# Reading a Synthase Surface Through Nanobody Mutations

One arginine stands out on this target surface: a positive charge beside a strand-built patch rich in isoleucine. A binder that lands here has to deal with both the charge and the grease.

The target is holo-[acyl-carrier-protein] synthase from bacteria, the enzyme that attaches the phosphopantetheine arm to acyl carrier protein. The binder is a nanobody. Both chains are numbered sequentially from their first residue, so antibody numbering schemes do not apply.

Target sequence: MIHLSIETKKLKDIGKIQKEINDFFTKREQTENQITLAGKLAAKDAFLKGIGIEQPTDFYKKVEIDKMPSGRPFIRILDSNLSQQLSEYKISISISHTKEEAAAICIRYK

Starting nanobody: DVQLVESGGGLVQPGGSLRLSCAASESIGSNDYSAWYRQGPGEQRELVAVILHGNRAIYADSVKGRFTISRDNAKNMVYLLMSNLRPEDTAVYYCNRQENGPWGQGTQVTVSS

Backbone model:
């Protein structure tokens, strides 16, 4: 079965994301520009919603959004319990931007 | 907001083929995904296929090897080529780009001997 989740972040809210950067992102991720961080946050939200986490605060730093050499984004799961729970699945993410929003899709499938 | 309209459904015998089309009401800039869902009688709507950035496609196990999703961004079209159809593929088929968006009327596919 394919599970799909979508999340967006308004780019006008990017300053709020920056103020809370240590809550959402690992140090490795924090070198990115604000627009990229909005896309990454949308991707983290889509992933966490897709696995049923309603209060994501404690989970944001358990994952990273990174890029393949091709430029394709992917999710790196840093937490061993979470990685074990999802070991049967493949996770694909996609991120896009408009003038007004960053949007991300997360697909979980076997 | 862009509207998506499905077409190409019909009545077909088992083993047959159909090509569904999904038209956009206006240009949809660069989009990271387009998807086909289906809903059979008395069933919940299920995701059938999705095409992502770079034309990467992901399929439900029940349709792998039989269905192909594709798109033509110049024409704002998304397609679902369905081959070797089975009675269990009978459903209303919907295209979608928004998880929480309203669903259109869809296009009926009926596979009957």
């Amino acid at each position: 079965m394919i599970h799909l989740s979508i999340e967006t972040k308004k780019l006008k809210d990017i300053g709020k994301i920056q103020k809370e950067i240590n809550d959402f992102f690992t140090k490795r991720e924090q070198t990115e520009n604000q627009i990229t961080l909005a896309g990454k946050l949308a991707a983290k939200d889509a992933f966490l919603k897709g696995i049923g986490i309603e209060q994501p605060t404690d989970f944001y730093k358990k994952v990273e959004i990174d890029k393949m050499p091709s430029g394709r984004p992917f999710i790196r799961i840093l937490d061993s319990n979470l990685s074990q729970q999802l070991s049967e699945y493949k996770i694909s993410i996609s991120i896009s931007h408009t003038k007004e929003e960053a949007a991300a899709i997360c697909i979980r499938y076997k | 907001d862009v509207q998506l309209v499905e077409s190409g459904g019909g009545l077909v015998q088992p083993g047959g083929s159909l090509r569904l089309s999904c038209a956009a009401s206006e240009s949809i800039g660069s989009n990271d995904y387009s998807a086909w869902y289906r809903q059979g009688p008395g069933e919940q709507r299920e995701l059938v296929a999705v095409i992502l950035h770079g034309n990467r496609a992901i399929y439900a196990d029940s349709v792998k090897g039989r269905f192909t999703i594709s798109r033509d961004n110049a024409k704002n079209m998304v397609y679902l080529l369905m081959s070797n159809l089975r009675p269990e593929d009978t459903a209303v088929y919907y295209c979608n780009r928004q998880e929480n968006g309203p669903w259109g009327q869809g296009t009926q596919v009926t596979v009957s001997s």

The arginine is the target's Arg72. Nearby lie the target's Ile6, Ile105 and Ile107, with Ser94 and Ser96 adding polar spots. In the starting model, the binder's Tyr33 (CDR1) covers the target's Leu4, Ile6 and Ile105. Its Leu52 and Ile58 (CDR2) rest on Ile107, and its Arg56 (CDR2) sits close to Arg72, like charge near like. Its Glu99 (CDR3) touches Ile6 and forms a salt bridge with the target's Lys49.

Whether a mutation strengthens, weakens or maintains binding is decided by computation, as are the structures; nothing here is measured. Each trial mutates the incumbent, the best design so far by prediction.

## Trial 1: mutations at Leu52, Ile58 and Arg97

What follows from asparagine in place of Leu52, leucine in place of Ile58 and proline in place of Arg97?

Result: the trio is predicted to diminish binding by a large margin, and the incumbent stays. In the incumbent, Leu52 covers the target's Ile105 and Ile107, Ile58 covers Ile107 and Tyr109, and Arg97 (CDR3) has no steady contact. The variant's modelled pose is too uncertain to read. Polar asparagine probably suits the two isoleucines poorly, but the three mutations cannot be separated.

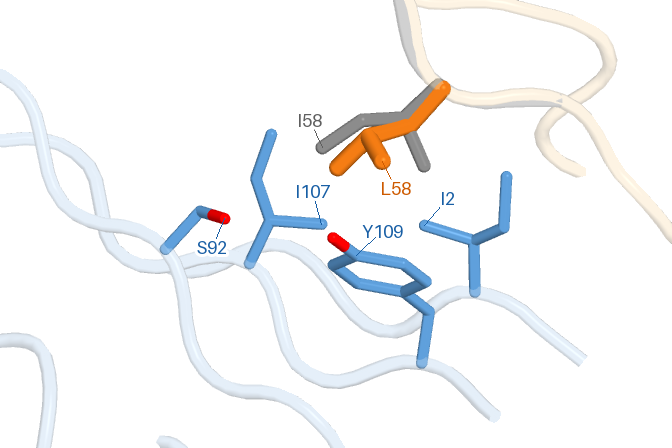
Leucine in place of Ile58, laid onto the earlier design's pose, with the target's Ile2, Ser92, Ile107 and Tyr109; the old side chain is gray, the new one orange and the target's residues blue. Each close-up shows one of several predicted models, with close polar atoms joined by dashes; the text follows the consensus of the predictions, so the two can differ.

## Trial 2: mutations at Leu52 and Glu99

How does the design fare with isoleucine in place of both Leu52 and Glu99?

Result: binding is predicted to diminish plainly, so the incumbent is kept. Leu52 starts on the target's Ile105 and Ile107; Glu99 starts on Ile6, paired with Lys49. Isoleucine has no charge, so that salt bridge cannot survive, which may be part of the cost. The new contacts cannot be trusted, and the pair is not split.

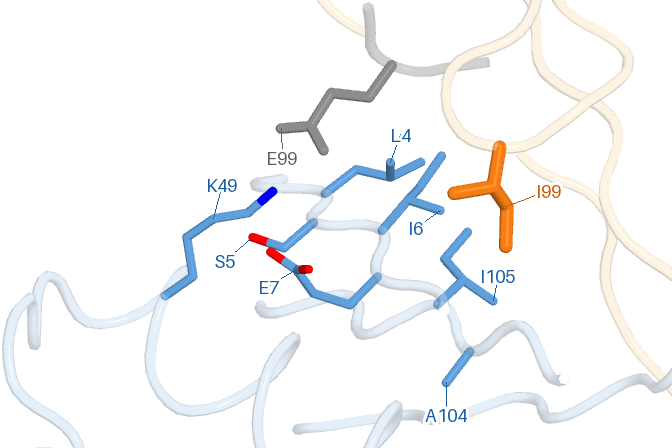
Isoleucine in place of Glu99, laid onto the earlier design's pose, with the target's Ile6, Lys49 and Ile105 among the residues drawn.

## Trial 3: mutations at Asp32 and Ile58

What do serine in place of Asp32 and leucine in place of Ile58 do together?

Result: together they are predicted to diminish binding greatly; the incumbent is unchanged. Asp32, in CDR1, only grazes the target's Ser96, whereas Ile58 lies against Ile107 and Tyr109. Since Asp32 has so little contact to lose, the old contacts do not explain the size of the drop, and the model offers no dependable new ones.

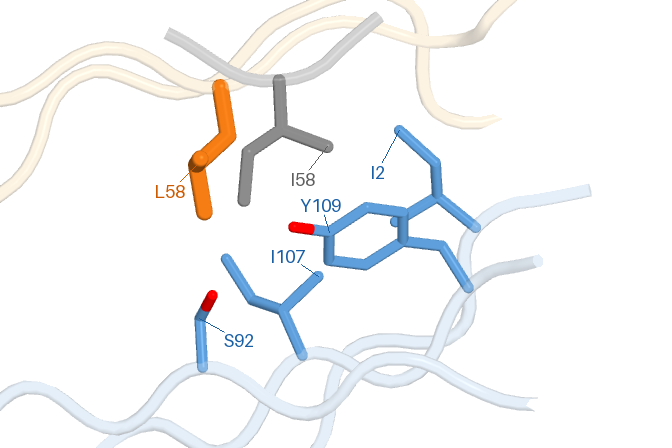
Leucine in place of Ile58, with the target's Ile2, Ser92, Ile107 and Tyr109.

## Trial 4: mutations at Ile58 and Tyr59

Can CDR2 take valine in place of Ile58 along with asparagine in place of Tyr59?

Result: a large loss is forecast, as the pair is predicted to diminish binding, and the incumbent remains. Ile58 covers the target's Ile107 and Tyr109; its neighbor Tyr59 makes only slight contact with Ile2. Valine is smaller than isoleucine and may fill less of the greasy surface. The variant's own contacts are unresolved, and either mutation could be responsible.

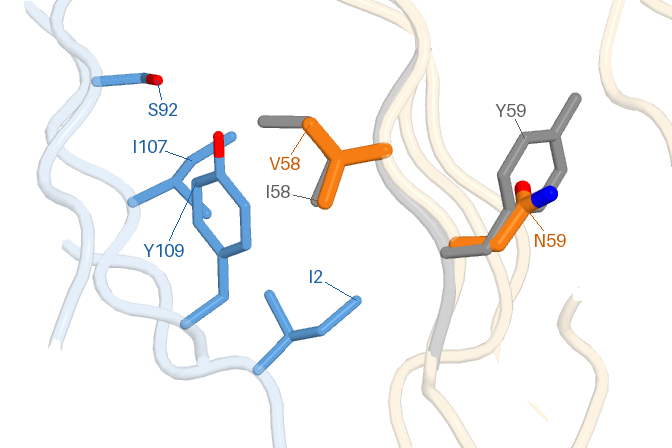
Valine in place of Ile58 and asparagine in place of Tyr59, laid onto the earlier design's pose, with the target's Ile2, Ser92, Ile107 and Tyr109.

## Trial 5: mutations at Gly54, Arg56 and Glu99

What is the effect of serine in place of Gly54, isoleucine in place of Arg56 and aspartate in place of Glu99?

Result: this set is predicted to diminish binding, plainly though not drastically, and the incumbent holds. Gly54, in CDR2, has no steady contact. Arg56 lies against the target's Arg72 despite the shared charge, and Glu99 pairs with Lys49. Aspartate keeps the negative charge but is shorter, so it may reach Lys49 less well. With no reliable pose, the blame cannot be assigned.

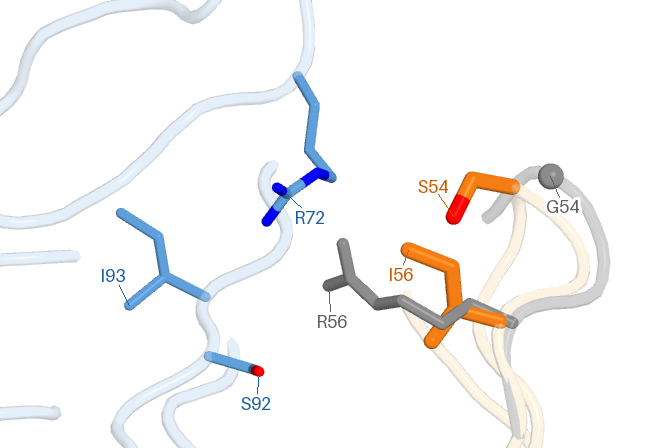
Isoleucine in place of Arg56 and serine in place of Gly54, laid onto the earlier design's pose, with the target's Arg72, Ser92 and Ile93.

## Trial 6: leucine in place of Tyr33

Does a smaller greasy side chain serve as well as Tyr33 in CDR1?

Result: no; leucine alone is predicted to diminish binding plainly, and the incumbent stays. Tyr33 spans the target's Leu4, Ile6 and Ile105. Leucine is greasy too but lacks the broad aromatic ring, which probably matters across three residues. The model does not settle where leucine would sit.

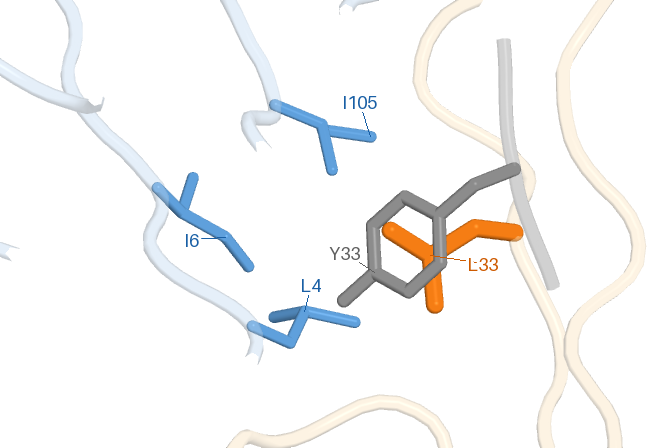
Leucine in place of Tyr33, with the target's Leu4, Ile6 and Ile105.

## Trial 7: mutations at Leu52 and Arg56

What happens with isoleucine in place of Leu52 and serine in place of Arg56?

Result: the two are predicted to diminish binding, a plain loss that leaves the incumbent in place. Leu52 contacts the target's Ile105 and Ile107, and Arg56 contacts Arg72. Serine removes the like charge near Arg72 but is also much smaller, so it may give up useful contact. That remains a guess, because the variant's pose is unclear and the mutations arrive together.

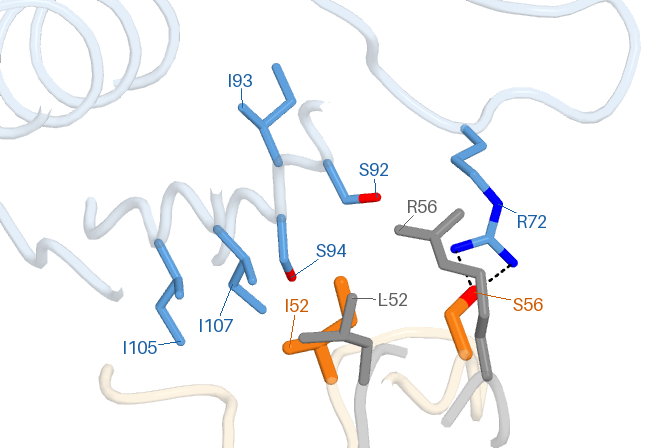
Isoleucine in place of Leu52 and serine in place of Arg56, with the target's Arg72, Ser94, Ile105 and Ile107 among the residues drawn.

## Trial 8: mutations at Tyr33, Leu52 and Glu99

How does the interface respond to threonine in place of Tyr33, lysine in place of Leu52 and proline in place of Glu99?

Result: predicted binding falls heavily, and the incumbent survives. All three starting residues touch the target: Tyr33 on Leu4, Ile6 and Ile105, Leu52 on Ile105 and Ile107, and Glu99 on Ile6 and Lys49. Lysine puts a charge where Leu52 met only grease, a likely but unproven contributor. No firm new contacts can be read.

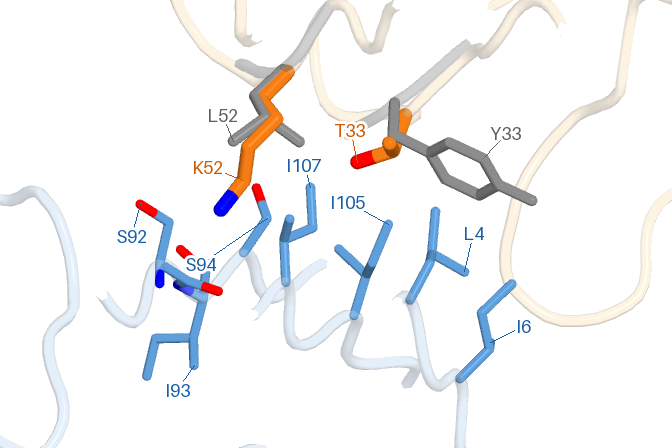
Threonine in place of Tyr33 and lysine in place of Leu52, laid onto the earlier design's pose, with the target's Leu4, Ile6, Ile105 and Ile107 among the residues drawn.

## Trial 9: mutations at Asp32 and Glu99

What if leucine stands in place of both Asp32 and Glu99?

Result: the pair is predicted to boost binding plainly and becomes the incumbent. Asp32 merely grazed the target's Ser96; Leu32 now covers Ser94, Ile95, Ser96, Ala103, Ala104 and Ile105, and its backbone hydrogen-bonds to Ser94. Leu99 keeps Ile6 but gives up the Lys49 salt bridge. Elsewhere, Ser30 gains a hydrogen bond to Ser96 and Ile58 reaches Ile2, while Tyr33 loses Leu4. Greasy leucine seems to suit this patch, though the two mutations are not tested apart.

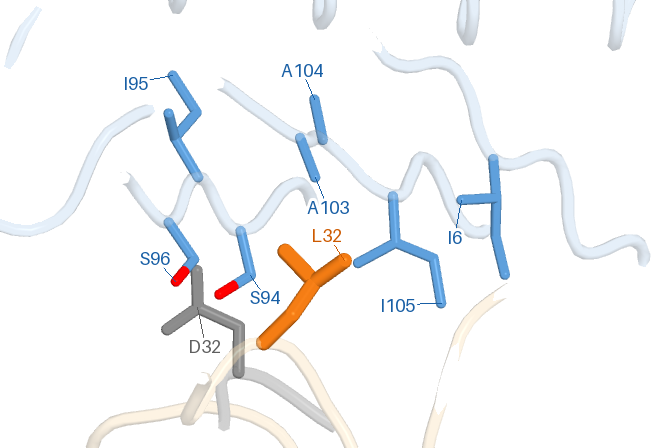
Leucine in place of Asp32, with the target's Ser94, Ile95, Ala103, Ala104 and Ile105 among the residues drawn.

## Trial 10: mutations at Asn31, Leu52 and Leu99

What do aspartate in place of Asn31, glutamine in place of Leu52 and arginine in place of Leu99 bring?

Result: they are predicted to diminish binding by a wide margin, and the incumbent is retained. Asn31 (CDR1) hardly meets the target's Ser96, Leu52 rests on Ile107, and Leu99 rests on Ile6. Glutamine and arginine replace grease with polarity or charge, a probable mismatch. The pose is not dependable, and the shares are unknown.

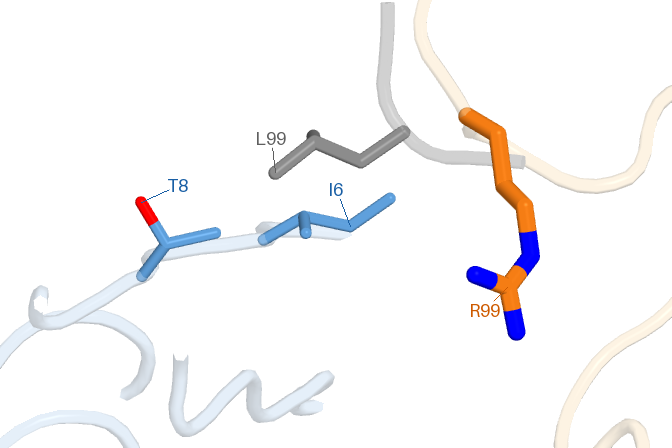
Arginine in place of Leu99, laid onto the earlier design's pose, with the target's Ile6 and Thr8.

## Trial 11: lysine in place of Leu32

Can a long, charged side chain take over from Leu32?

Result: lysine by itself is predicted to diminish binding severely, so the incumbent stands. Leu32 covers the target from Ser94 to Ser96 and from Ala103 to Ile105. A positive charge is probably unwelcome on so greasy a patch. The replacement's contacts cannot be modelled with confidence.

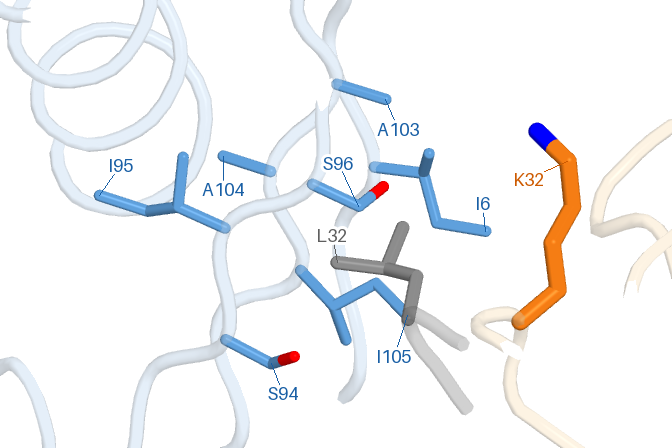
Lysine in place of Leu32, with the target's Ser94, Ile95, Ala103, Ala104 and Ile105 among the residues drawn.

## Trial 12: mutations at Leu32, Arg56 and Tyr59

What comes of asparagine in place of Leu32, aspartate in place of Arg56 and glycine in place of Tyr59?

Result: a steep drop is expected, since the trio is predicted to diminish binding; the incumbent stays. Besides Leu32's broad contact, the design risks Arg56, which touches the target's Arg72 and hydrogen-bonds to Ser92, and Tyr59's slight touch on Ile2. Polar asparagine probably fits the greasy patch poorly. Aspartate's charge is opposite to Arg72's, but any benefit is hidden in the combination, and the pose is unclear.

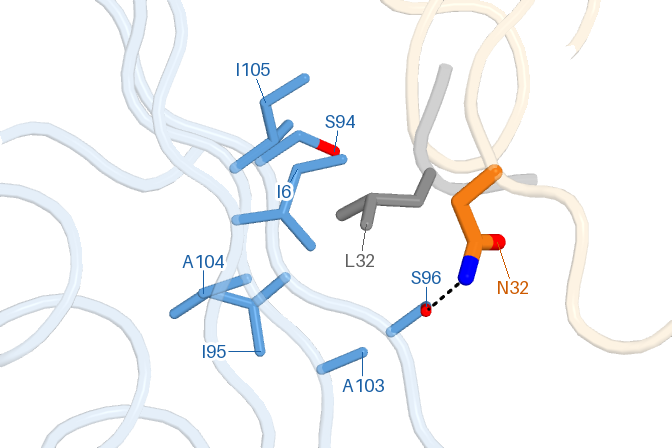
Asparagine in place of Leu32, with the target's Ser94, Ile95, Ala103, Ala104 and Ile105 among the residues drawn.

## Trial 13: phenylalanine in place of Gly54

What does a large aromatic ring do at a CDR2 position with no steady contact?

Result: phenylalanine is predicted to boost binding plainly, and the variant becomes the incumbent. Where Gly54 offered no side chain, Phe54 covers the target's Gly71, Arg72 and Pro73. The hydrogen bond from Ser30 to Ser96 disappears. The added aromatic contact probably outweighs that loss, and this mutation acts alone.

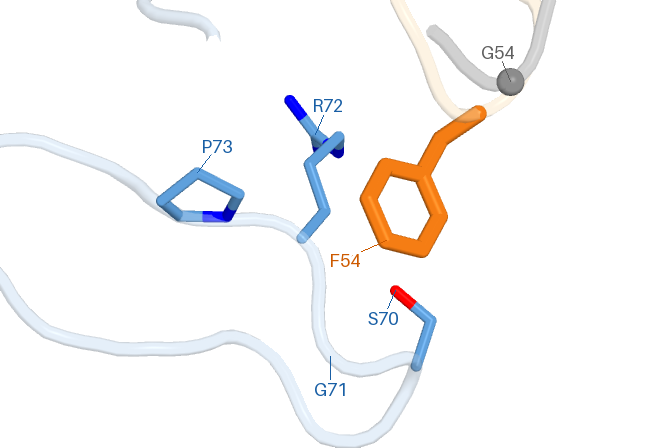
Phenylalanine in place of Gly54, with the target's Ser70, Gly71, Arg72 and Pro73.

## Trial 14: mutations at Leu52, Arg56 and Leu99

How does isoleucine perform in place of Leu52, Arg56 and Leu99 all at once?

Result: the triple mutation is predicted to boost binding plainly and takes over as the incumbent. Ile52 keeps the target's Ser94 and Ile107. Ile56 rests on Arg72, losing Arg56's hydrogen bonds to Ser92 and Tyr109 but also its like charge. Ile99 keeps Ile6 and drops Leu4. Relief of the charge clash may help, yet the contacts show no clear overall gain, and no single mutation earns the credit.

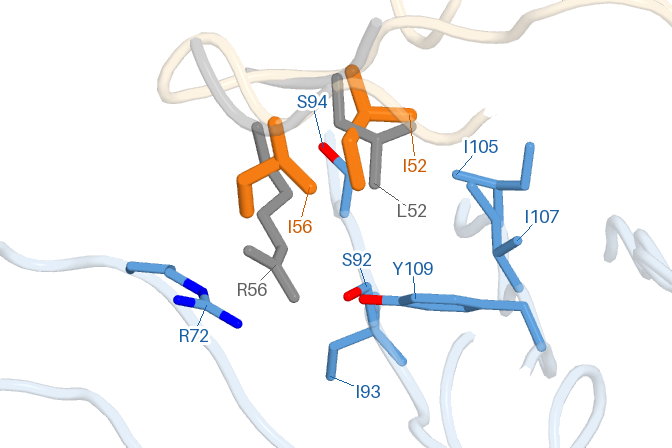
Isoleucine in place of Leu52 and Arg56, with the target's Arg72, Ser92, Ser94, Ile107 and Tyr109 among the residues drawn.

## Trial 15: mutations at Ile52 and Phe54

Will CDR2 tolerate valine in place of Ile52 and leucine in place of Phe54?

Result: the pair is predicted to diminish binding by a large amount, and the incumbent remains. Here the new contacts are readable: Val52 keeps the target's Ser94 but loses Ile107, and Leu54 keeps Arg72 but loses Gly71. Leu32's backbone gains a hydrogen bond to Ser94. Both new side chains are smaller, which fits the lost contacts, though their separate costs are unknown.

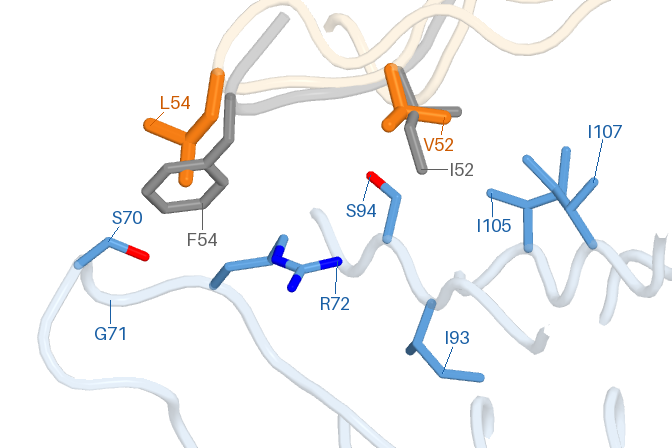
Valine in place of Ile52 and leucine in place of Phe54, with the target's Gly71, Arg72, Ser94 and Ile107 among the residues drawn.

## Trial 16: threonine in place of Leu32

Is a small, partly polar side chain enough at position 32?

Result: threonine alone is predicted to diminish binding heavily; the incumbent is untouched. Leu32 now covers the target's Ser94, Ile95, Ala103, Ala104 and Ile105. Threonine is smaller and carries a hydroxyl, so it probably fills this patch less well. Its modelled position is not reliable.

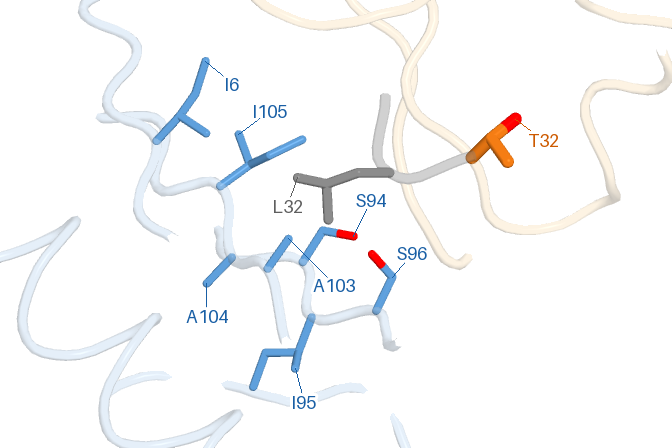
Threonine in place of Leu32, with the target's Ser94, Ile95, Ala103, Ala104 and Ile105 among the residues drawn.

## Trial 17: histidine in place of Leu32

Could a ring with polar nitrogens replace Leu32?

Result: histidine too, on its own, is predicted to diminish binding by a large margin, and the incumbent is kept. The same five target contacts are at stake. Histidine is not small, so its polarity is the likelier problem, although the model gives no firm view of the new contacts.

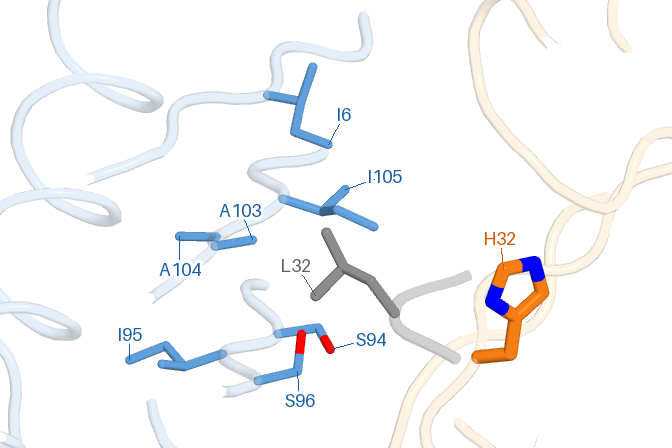
Histidine in place of Leu32, with the target's Ser94, Ile95, Ala103, Ala104 and Ile105 among the residues drawn.

## Trial 18: mutations at Leu32, Phe54 and Ile56

What results from phenylalanine in place of Leu32 and lysine in place of both Phe54 and Ile56?

Result: the set is predicted to diminish binding plainly, and the incumbent holds. Phe32 keeps all of Leu32's target contacts, adds Ser96 and gains a backbone hydrogen bond to Ser94. Ile99 also picks up Thr8 and Ala103, while Tyr33 loses Ile6. Lys54 only brushes Ser70 and Arg72, and Lys56 hydrogen-bonds to Tyr109 but sits near Arg72. Two added positive charges near that arginine are the likelier burden, though no mutation is isolated.

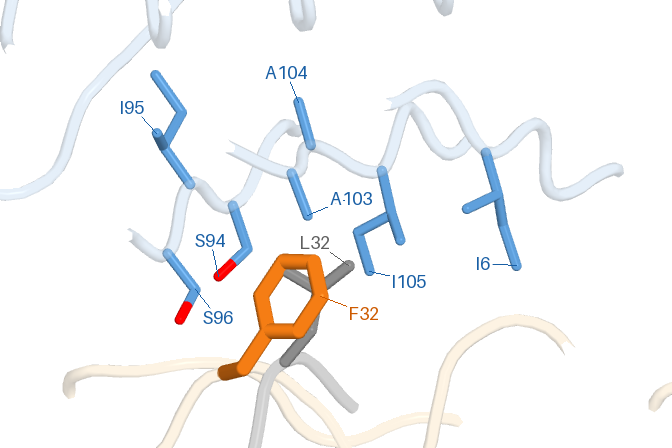
Phenylalanine in place of Leu32, with the target's Ser94, Ile95, Ser96, Ala103, Ala104 and Ile105 among the residues drawn.

## Trial 19: mutations at Leu32, Tyr33 and Ile58

What do methionine in place of Leu32, phenylalanine in place of Tyr33 and glutamate in place of Ile58 do?

Result: together they are predicted to diminish binding strongly, and the incumbent stays. Leu32 holds its five target contacts, Tyr33 covers Ile6 and Ile105, and Ile58 covers Ile2, Ile107 and Tyr109. Glutamate brings a charge to that last greasy spot, a plausible cause. The pose is unresolved, so methionine and phenylalanine cannot be judged separately.

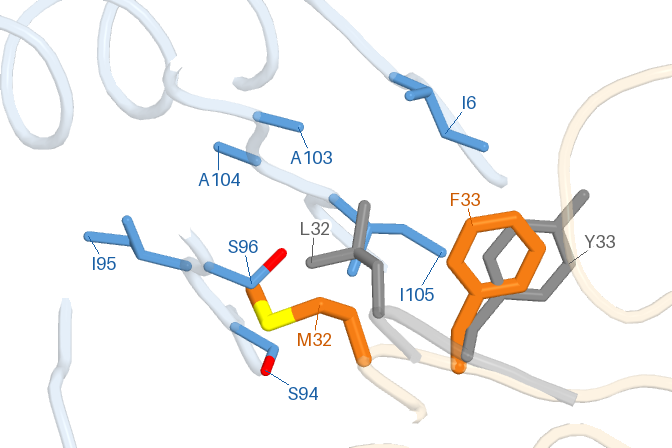
Methionine in place of Leu32 and phenylalanine in place of Tyr33, laid onto the earlier design's pose, with the target's Ile6, Ser94, Ile95, Ala104 and Ile105 among the residues drawn.

## The overall best design

The design from Trial 14 is the overall best, predicted to bind far more strongly than the start. It carries Leu32, Ile52, Phe54, Ile56 and Ile99.

Final nanobody: DVQLVESGGGLVQPGGSLRLSCAASESIGSNLYSAWYRQGPGEQRELVAVIIHFNIAIYADSVKGRFTISRDNAKNMVYLLMSNLRPEDTAVYYCNRQINGPWGQGTQVTVSS

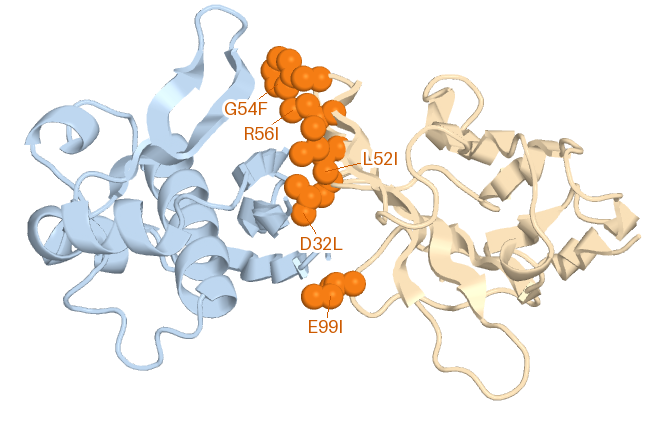
The whole final complex, with the target pale blue, the binder pale orange, and the side chains that differ from the start shown as orange spheres.

## What this target wants from a binder

The predictions favor a greasy CDR1 and CDR2 surface with an aromatic residue at each end. Position 32 is the clearest case. Leucine covers the target's Ser94, Ile95, Ala103, Ala104 and Ile105, and lysine, threonine and histidine each cost heavily when tried alone. Phenylalanine and methionine appear only in losing combinations, so they remain open questions.

At position 33, tyrosine is favored over leucine in a direct test, while phenylalanine is unresolved. At position 54, phenylalanine clearly improves on glycine by covering the target's Gly71, Arg72 and Pro73. Leucine and lysine there belong to losing sets.

Positions 52 and 58 face the target's Ile107, and isoleucine serves at both in the final model. Polar or charged replacements, and the smaller valine, occur only in losing combinations, so avoiding them is sensible but not proven. Position 58 is never tested alone.

Positions 56 and 99 depend on context. Isoleucine at either one appears in an early losing set and again in the final design, so its value may rest on its neighbors. Near the target's Arg72, added positive charge looks unwise, though no trial isolates it. At position 99, contact with the target's Ile6 is kept in both improved designs that change this residue, even without the salt bridge to Lys49.

Polar contacts also support the final model: Ser30's backbone hydrogen-bonds to the target's Ser96, His53 hydrogen-bonds to Ser94, and Lys64's side chain hydrogen-bonds to the backbone of Lys110. None of these three binder residues is mutated here, so their worth is untested.